User: How does a nanobody grip a surface that mixes flexible, charged side chains with greasy patches and exposed backbone? The target is an excisionase family DNA-binding protein from Acidicapsa acidisoli.

Target: MDNSPILLSIPAAAHRLSISRSRLYELLAEGGIRSVKSGRRRLVDAASLNQWAANLPQQQLKQSTASKEQPCL

Starting nanobody: QVQLVESGGGLVQAGGSLRLSCAASGFTDSDLIVHWYRQAPGKEREWVAAIDIDDDDTHYADSVKGRFTISRDNAKNTVYLQMNSLKPEDTAVYYCNVNDYNSLGRPVHYWGQGTQVTVSS

Structure prediction before any mutation:
Amino acid sequence: MDNSPILLSIPAAAHRLSISRSRLYELLAEGGIRSVKSGRRRLVDAASLNQWAANLPQQQLKQSTASKEQPCL
Amino acid sequence: QVQLVESGGGLVQAGGSLRLSCAASGFTDSDLIVHWYRQAPGKEREWVAAIDIDDDDTHYADSVKGRFTISRDNAKNTVYLQMNSLKPEDTAVYYCNVNDYNSLGRPVHYWGQGTQVTVSS
Repeated sequence: MDNSPILLSIPAAAHRLSISRSRLYELLAEGGIRSVKSGRRRLVDAASLNQWAANLPQQQLKQSTASKEQPCL
Repeated sequence: QVQLVESGGGLVQAGGSLRLSCAASGFTDSDLIVHWYRQAPGKEREWVAAIDIDDDDTHYADSVKGRFTISRDNAKNTVYLQMNSLKPEDTAVYYCNVNDYNSLGRPVHYWGQGTQVTVSS
């Protein structure tokens, strides 16, 4: 089990992805990473953040695999 | 019931300024982030700026940082995008957008109709 928090503050989430806070807000707007409000604080769903990060290599691999799936004849 | 209406677009010469408004209505709480996006003809929609309504925290795309300022009025029902030092590449339809969550915790995205900004050289 990861010892990561279930919810991350905006600065913590951005730091974990090694991106700017502005880039994180862009990702939140796209809907790939979830956030919730807890009182006045906006918190990022750590599971969605981890899933987003894990899918980046798979997105590249799927793109490349699709090209090779139908080799030029 | 939620409605977003952009206004303030127009034609302006390079180096000029415009202020866009996003009038928001129908929201039941203040737990929102308001985003501005833009889309030039033949290009993908580009995120521009965001303001977290609860604490007025603001964020900008690198392409507009230092030139654009997002803000809101004291009543918290209108968000502004002040655009200074405009360049022809800022020409686009500008949209405001809100991401909210319904009572089931599912995301709901609201978009305005857009307002045209044209920057001539």

Advisor: It has to replace the water around polar groups with suitable partners while fitting the nonpolar parts closely. All structures and outcomes here are computed from models of the interface, not measured. Numbering is sequential along each chain, not by an antibody scheme. Residues are the binder's unless marked as the target's, and the parent is the best design so far.

User: With A50Y, would the binder hold the target more firmly?

Advisor: No, less firmly, by prediction. This CDR2 swap replaces a methyl group with a bulky ring, but neither design docks convincingly, so contacts cannot explain the result.

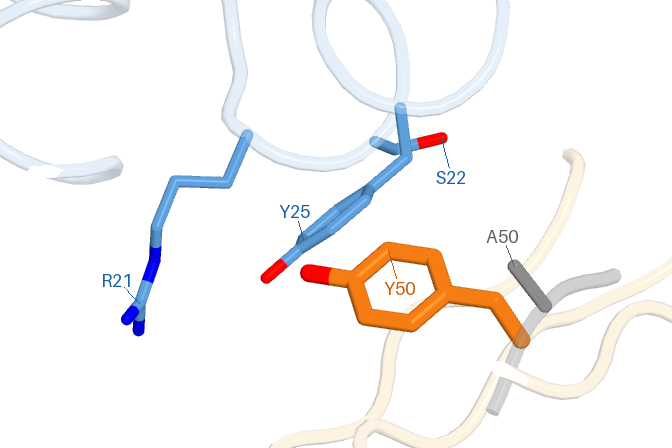
A50Y near target R21, S22 and Y25, with the old side chain gray, the new one orange and target residues blue. Throughout, dashed lines are the polar contacts of just the one model drawn; only those that persist from model to model count as bonds in the text.

User: Does D57G+N99Q undermine the parent?

Advisor: No, predicted binding improves, and this variant becomes the parent. It settles into a definite pose, where Q99 in CDR3 grazes target L28, A29 and S35, while G57 in CDR2 makes no lasting contact. Either swap, or both, could be responsible.

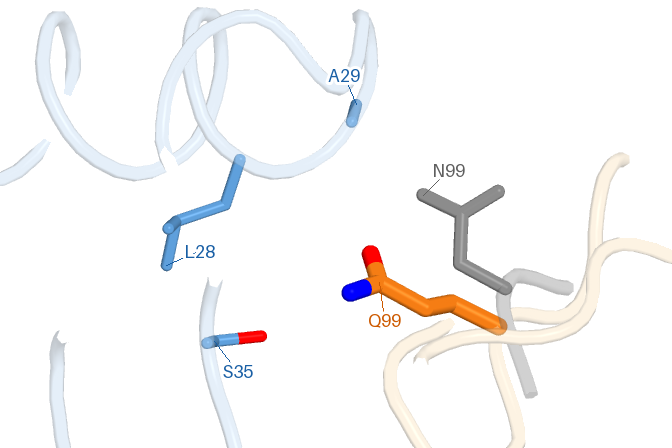
N99Q with target L28, A29 and S35.

User: Does D54Y+P107E make it bind better?

Advisor: No, modelled binding stays about the same. In CDR2, Y54 only skims target R40 and R42, as the aspartate does. In CDR3, E107 turns proline's faint contact with target S35 into side-chain and backbone hydrogen bonds, and H59 gains one to target S22. The extra bonds bring no net benefit, so the parent stays.

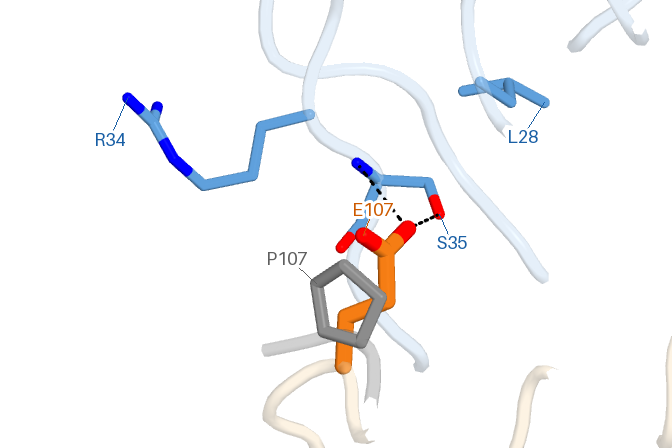
P107E with target L28, R34 and S35.

User: Does the D54G variant bind better or worse than the parent?

Advisor: Better, as predicted, and it is carried forward. The pose shifts, and this position's light contacts move from target R40 and R42 to target K37 and R40. Glycine may let CDR2 bend in a way that aspartate and tyrosine resist.

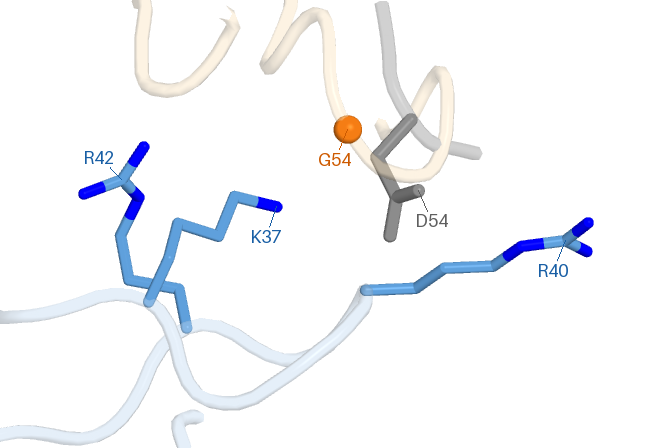
D54G with target K37, R40 and R42.

User: D52Q: gain, loss, or wash?

Advisor: A large predicted loss. D52 in CDR2 forms salt bridges with target K37 and R42, and both packs against and hydrogen-bonds to target Y25. With the longer, neutral glutamine there is no reliable pose, suggesting that the short carboxylate anchors the interface.

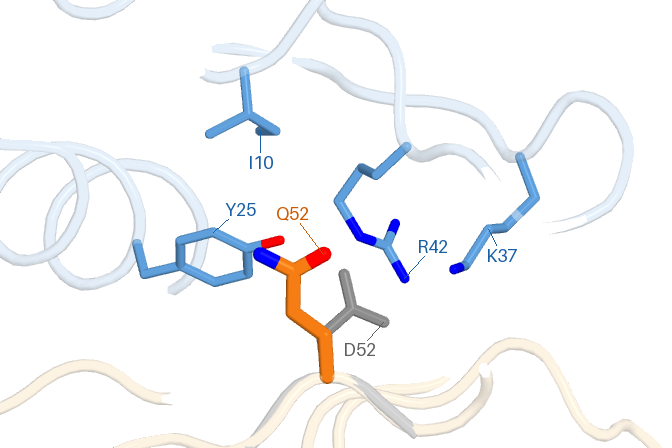
D52Q laid onto the parent's pose, with target I10, Y25, K37 and R42.

User: Would D52S+P107S give a firmer hold?

Advisor: No, a far weaker one is expected, and the docking becomes uncertain. Serine can hydrogen-bond but cannot replace D52's salt bridges. P107 has no stable target contact, so D52S is the likelier cause, though this pair does not isolate it.

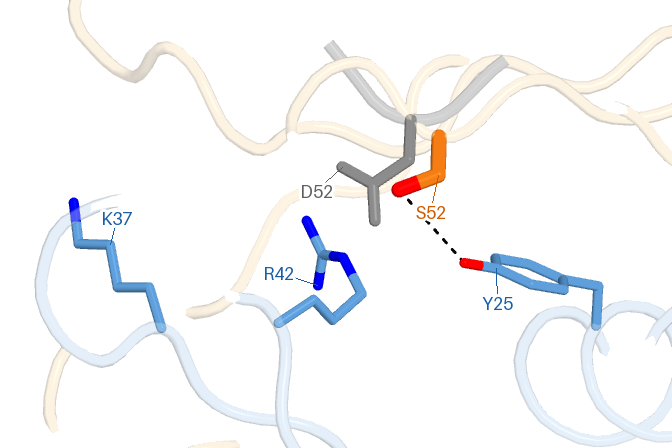
D52S with target Y25, K37 and R42.

User: Does Q99W undermine what the parent does well?

Advisor: Yes, predicted binding drops. In the parent, Q99 hydrogen-bonds to the backbone of target L28. Tryptophan bonds to that of target A29 instead and lies against target A29, E30 and G31. The pose shifts: Y37 and W47 gain packing, but Y101 loses its hydrogen bond to target S35, and H109 its hold on target A29. The large ring seems to displace more than it adds.

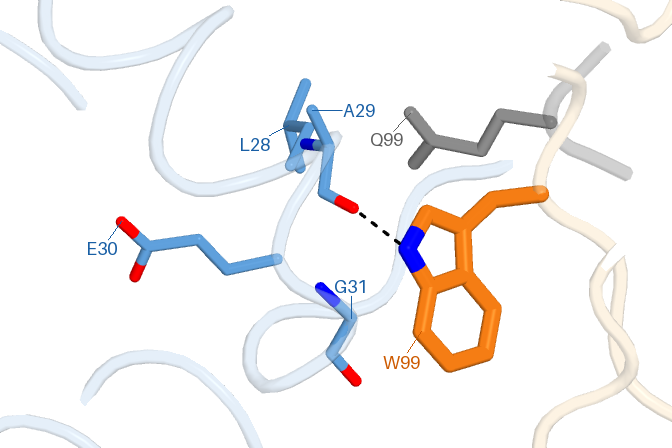
Q99W with target L28, A29, E30 and G31, the parent laid onto the new pose.

User: Does L104G improve binding?

Advisor: Yes, computed binding goes up, making this the new parent. Neither residue at this CDR3 position touches the target consistently, but W47 now packs against target Y25, and Y101 against target R42. The benefit looks indirect, perhaps from a more flexible loop letting other residues settle.

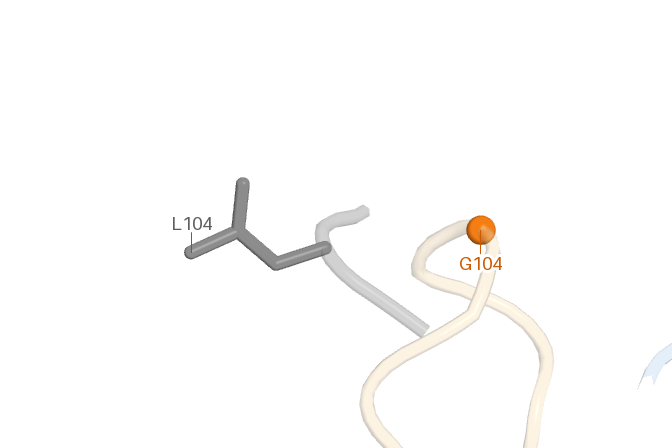
L104G, the parent laid onto the new pose, with no target residue close enough to draw.

User: If I order H59E, should I expect better or worse binding?

Advisor: Far worse, by prediction. H59 in CDR2 rests against target S22 and Y25, whereas the glutamate variant finds no dependable pose. Losing the ring probably costs that packing, and the new charge may be unwelcome near a helix carrying target E26.

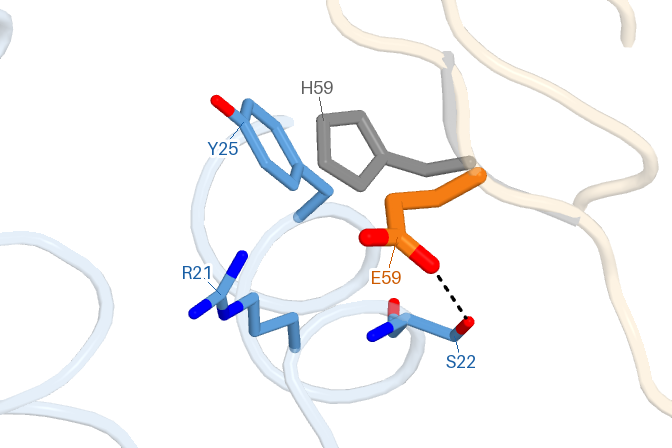
H59E with target R21, S22 and Y25.

User: Quick check on H109N: gain, loss, or wash?

Advisor: A predicted wash, so the parent stays. H109 in CDR3 packs against target A29 and hydrogen-bonds to its backbone, while asparagine merely brushes it. As the pose shifts, Y101 loses its bond to target S35. In apparent compensation, Y37 packs against target A29, Q99 bonds to that residue's backbone, and A50 meets target Y25.

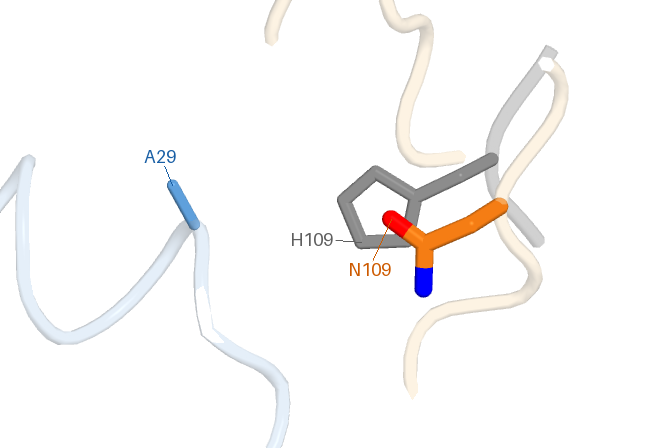
H109N with target A29.

User: Would R106E hold the target more firmly?

Advisor: No, about as firmly in the model, and it is not kept. R106 in CDR3 sits near target R34, positive beside positive. Glutamate removes that pairing but hardly reaches the target arginine. Water may screen these charges enough that neither matters much.

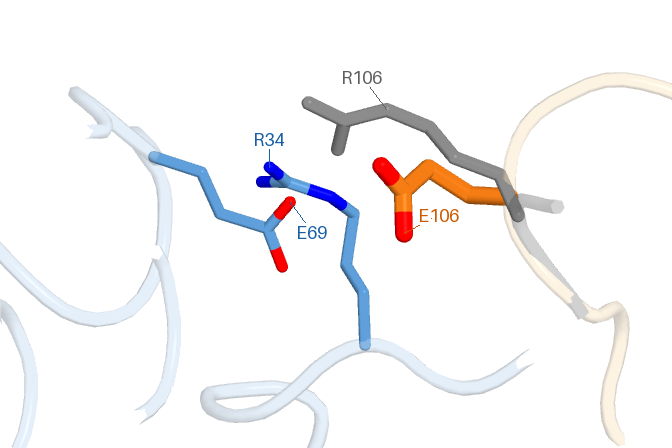
R106E with target R34 and E69, the parent laid onto the new pose.

User: Does D31G weaken the parent's grip?

Advisor: Yes, the predicted grip weakens. D31 in CDR1 lies against target K37 and forms a salt bridge with target R42. Glycine offers that arginine only a backbone hydrogen bond, apparently a poor substitute for charge and packing.

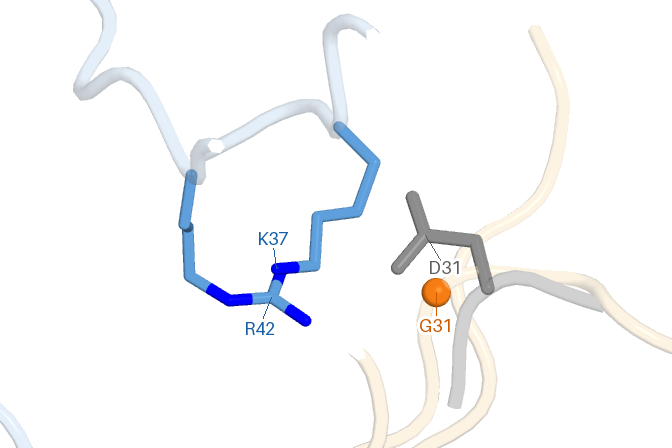
D31G with target K37 and R42.

User: Does D55G make it bind better?

Advisor: No, predicted binding stays about level, and the parent is unchanged. Either residue at this CDR2 position only grazes target K37 and R40. The I53 backbone gains a hydrogen bond to target K37, and D56 gains one to the backbone of target R42, without a clear payoff.

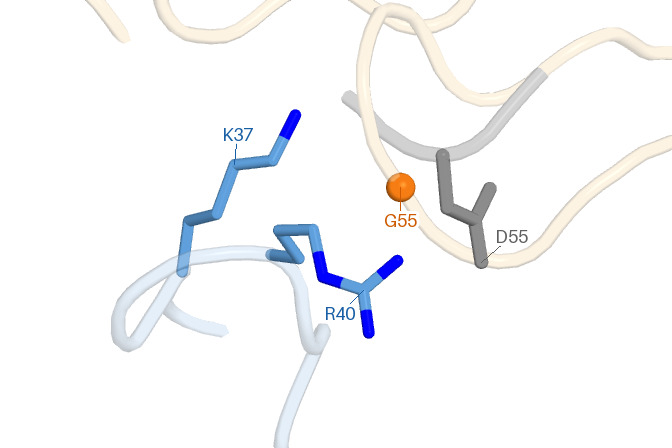
D55G with target K37 and R40.

User: Is I33Y+D52Q better or worse than the parent?

Advisor: Far worse in the prediction, with no trustworthy pose. I33 in CDR1 packs against target Y25 and R42, both also partners of D52. Tyrosine might crowd them, but D52Q alone is very damaging in an earlier parent, so the effect of I33Y is unknown.

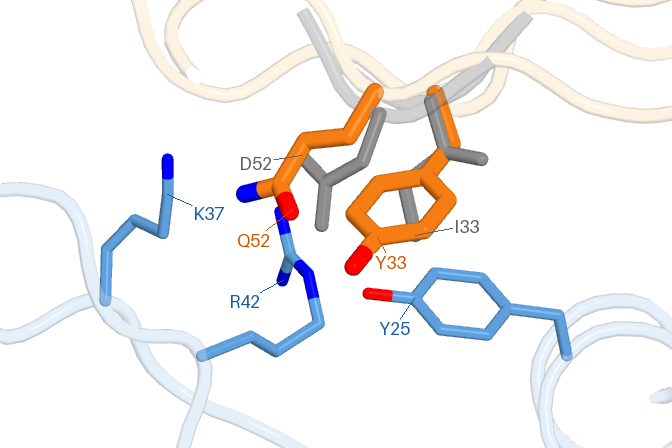
I33Y+D52Q laid onto the parent's pose, with target Y25, K37 and R42.

User: And D55E: gain, loss, or wash?

Advisor: A wash, as modelled, so D55 stays. The longer acid turns glancing contacts into packing against target R40 and R41 and a hydrogen bond to the backbone of target R42. D52 also gains packing against target R42. The cost of ordering flexible side chains may cancel these additions.

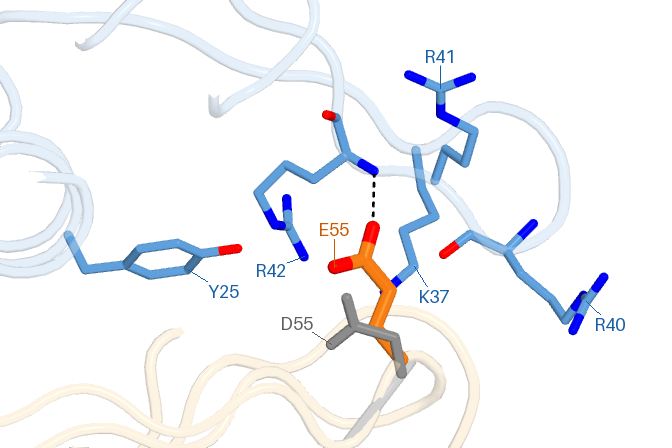
D55E with target Y25, K37, R40, R41 and R42.

User: With Q99S, would the hold be firmer?

Advisor: No, it is predicted to be far weaker. Serine loses the backbone bond to target L28 and scarcely reaches target A29. H109 loses its bond and packing there too, and Y101 trades its hydrogen bond to target S35 for packing. Since tryptophan also falls short, glutamine's reach and amide may be what seats CDR3.

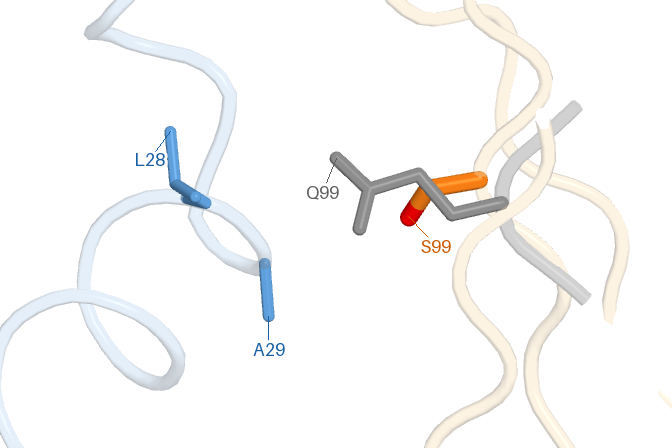
Q99S with target L28 and A29.

User: Which design comes out best?

Advisor: The one carrying D54G+D57G+N99Q+L104G, which has a confidently modelled interface and far better predicted binding than the start.

Its sequence: QVQLVESGGGLVQAGGSLRLSCAASGFTDSDLIVHWYRQAPGKEREWVAAIDIGDDGTHYADSVKGRFTISRDNAKNTVYLQMNSLKPEDTAVYYCNVQDYNSGGRPVHYWGQGTQVTVSS

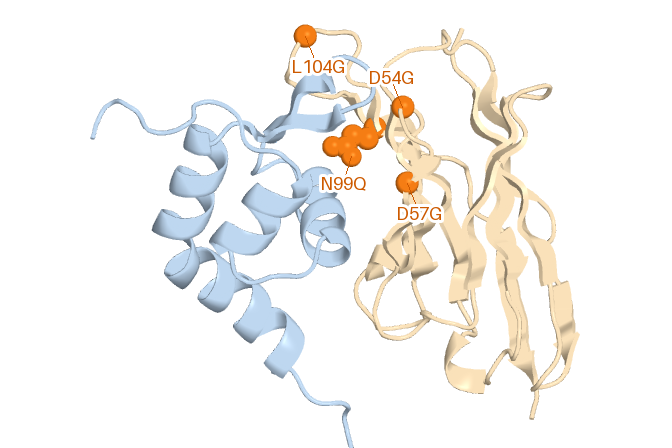
The whole final complex, with the target pale blue, the binder pale orange and side chains that differ from the start as orange spheres.

User: What does this target want from a binder?

Advisor: The predictions favor aspartates at binder positions 31 and especially 52, facing target K37 and R42. They favor ring packing at 59, against target S22 and Y25, and glutamine at 99 to reach the backbone of target L28. I33, H35, W47, Y101 and H109 add packing, and the Y60 backbone bonds to target S22, though of these only H109 is swapped alone, with little effect. Glycine suits 54 and 104, probably by freeing the loops.

The predictions argue against removing either anchoring acid, putting glutamate at 59, or making 99 much larger or smaller. Acids help only in particular places, and extra contacts around 55 or 107 bring no clear gain.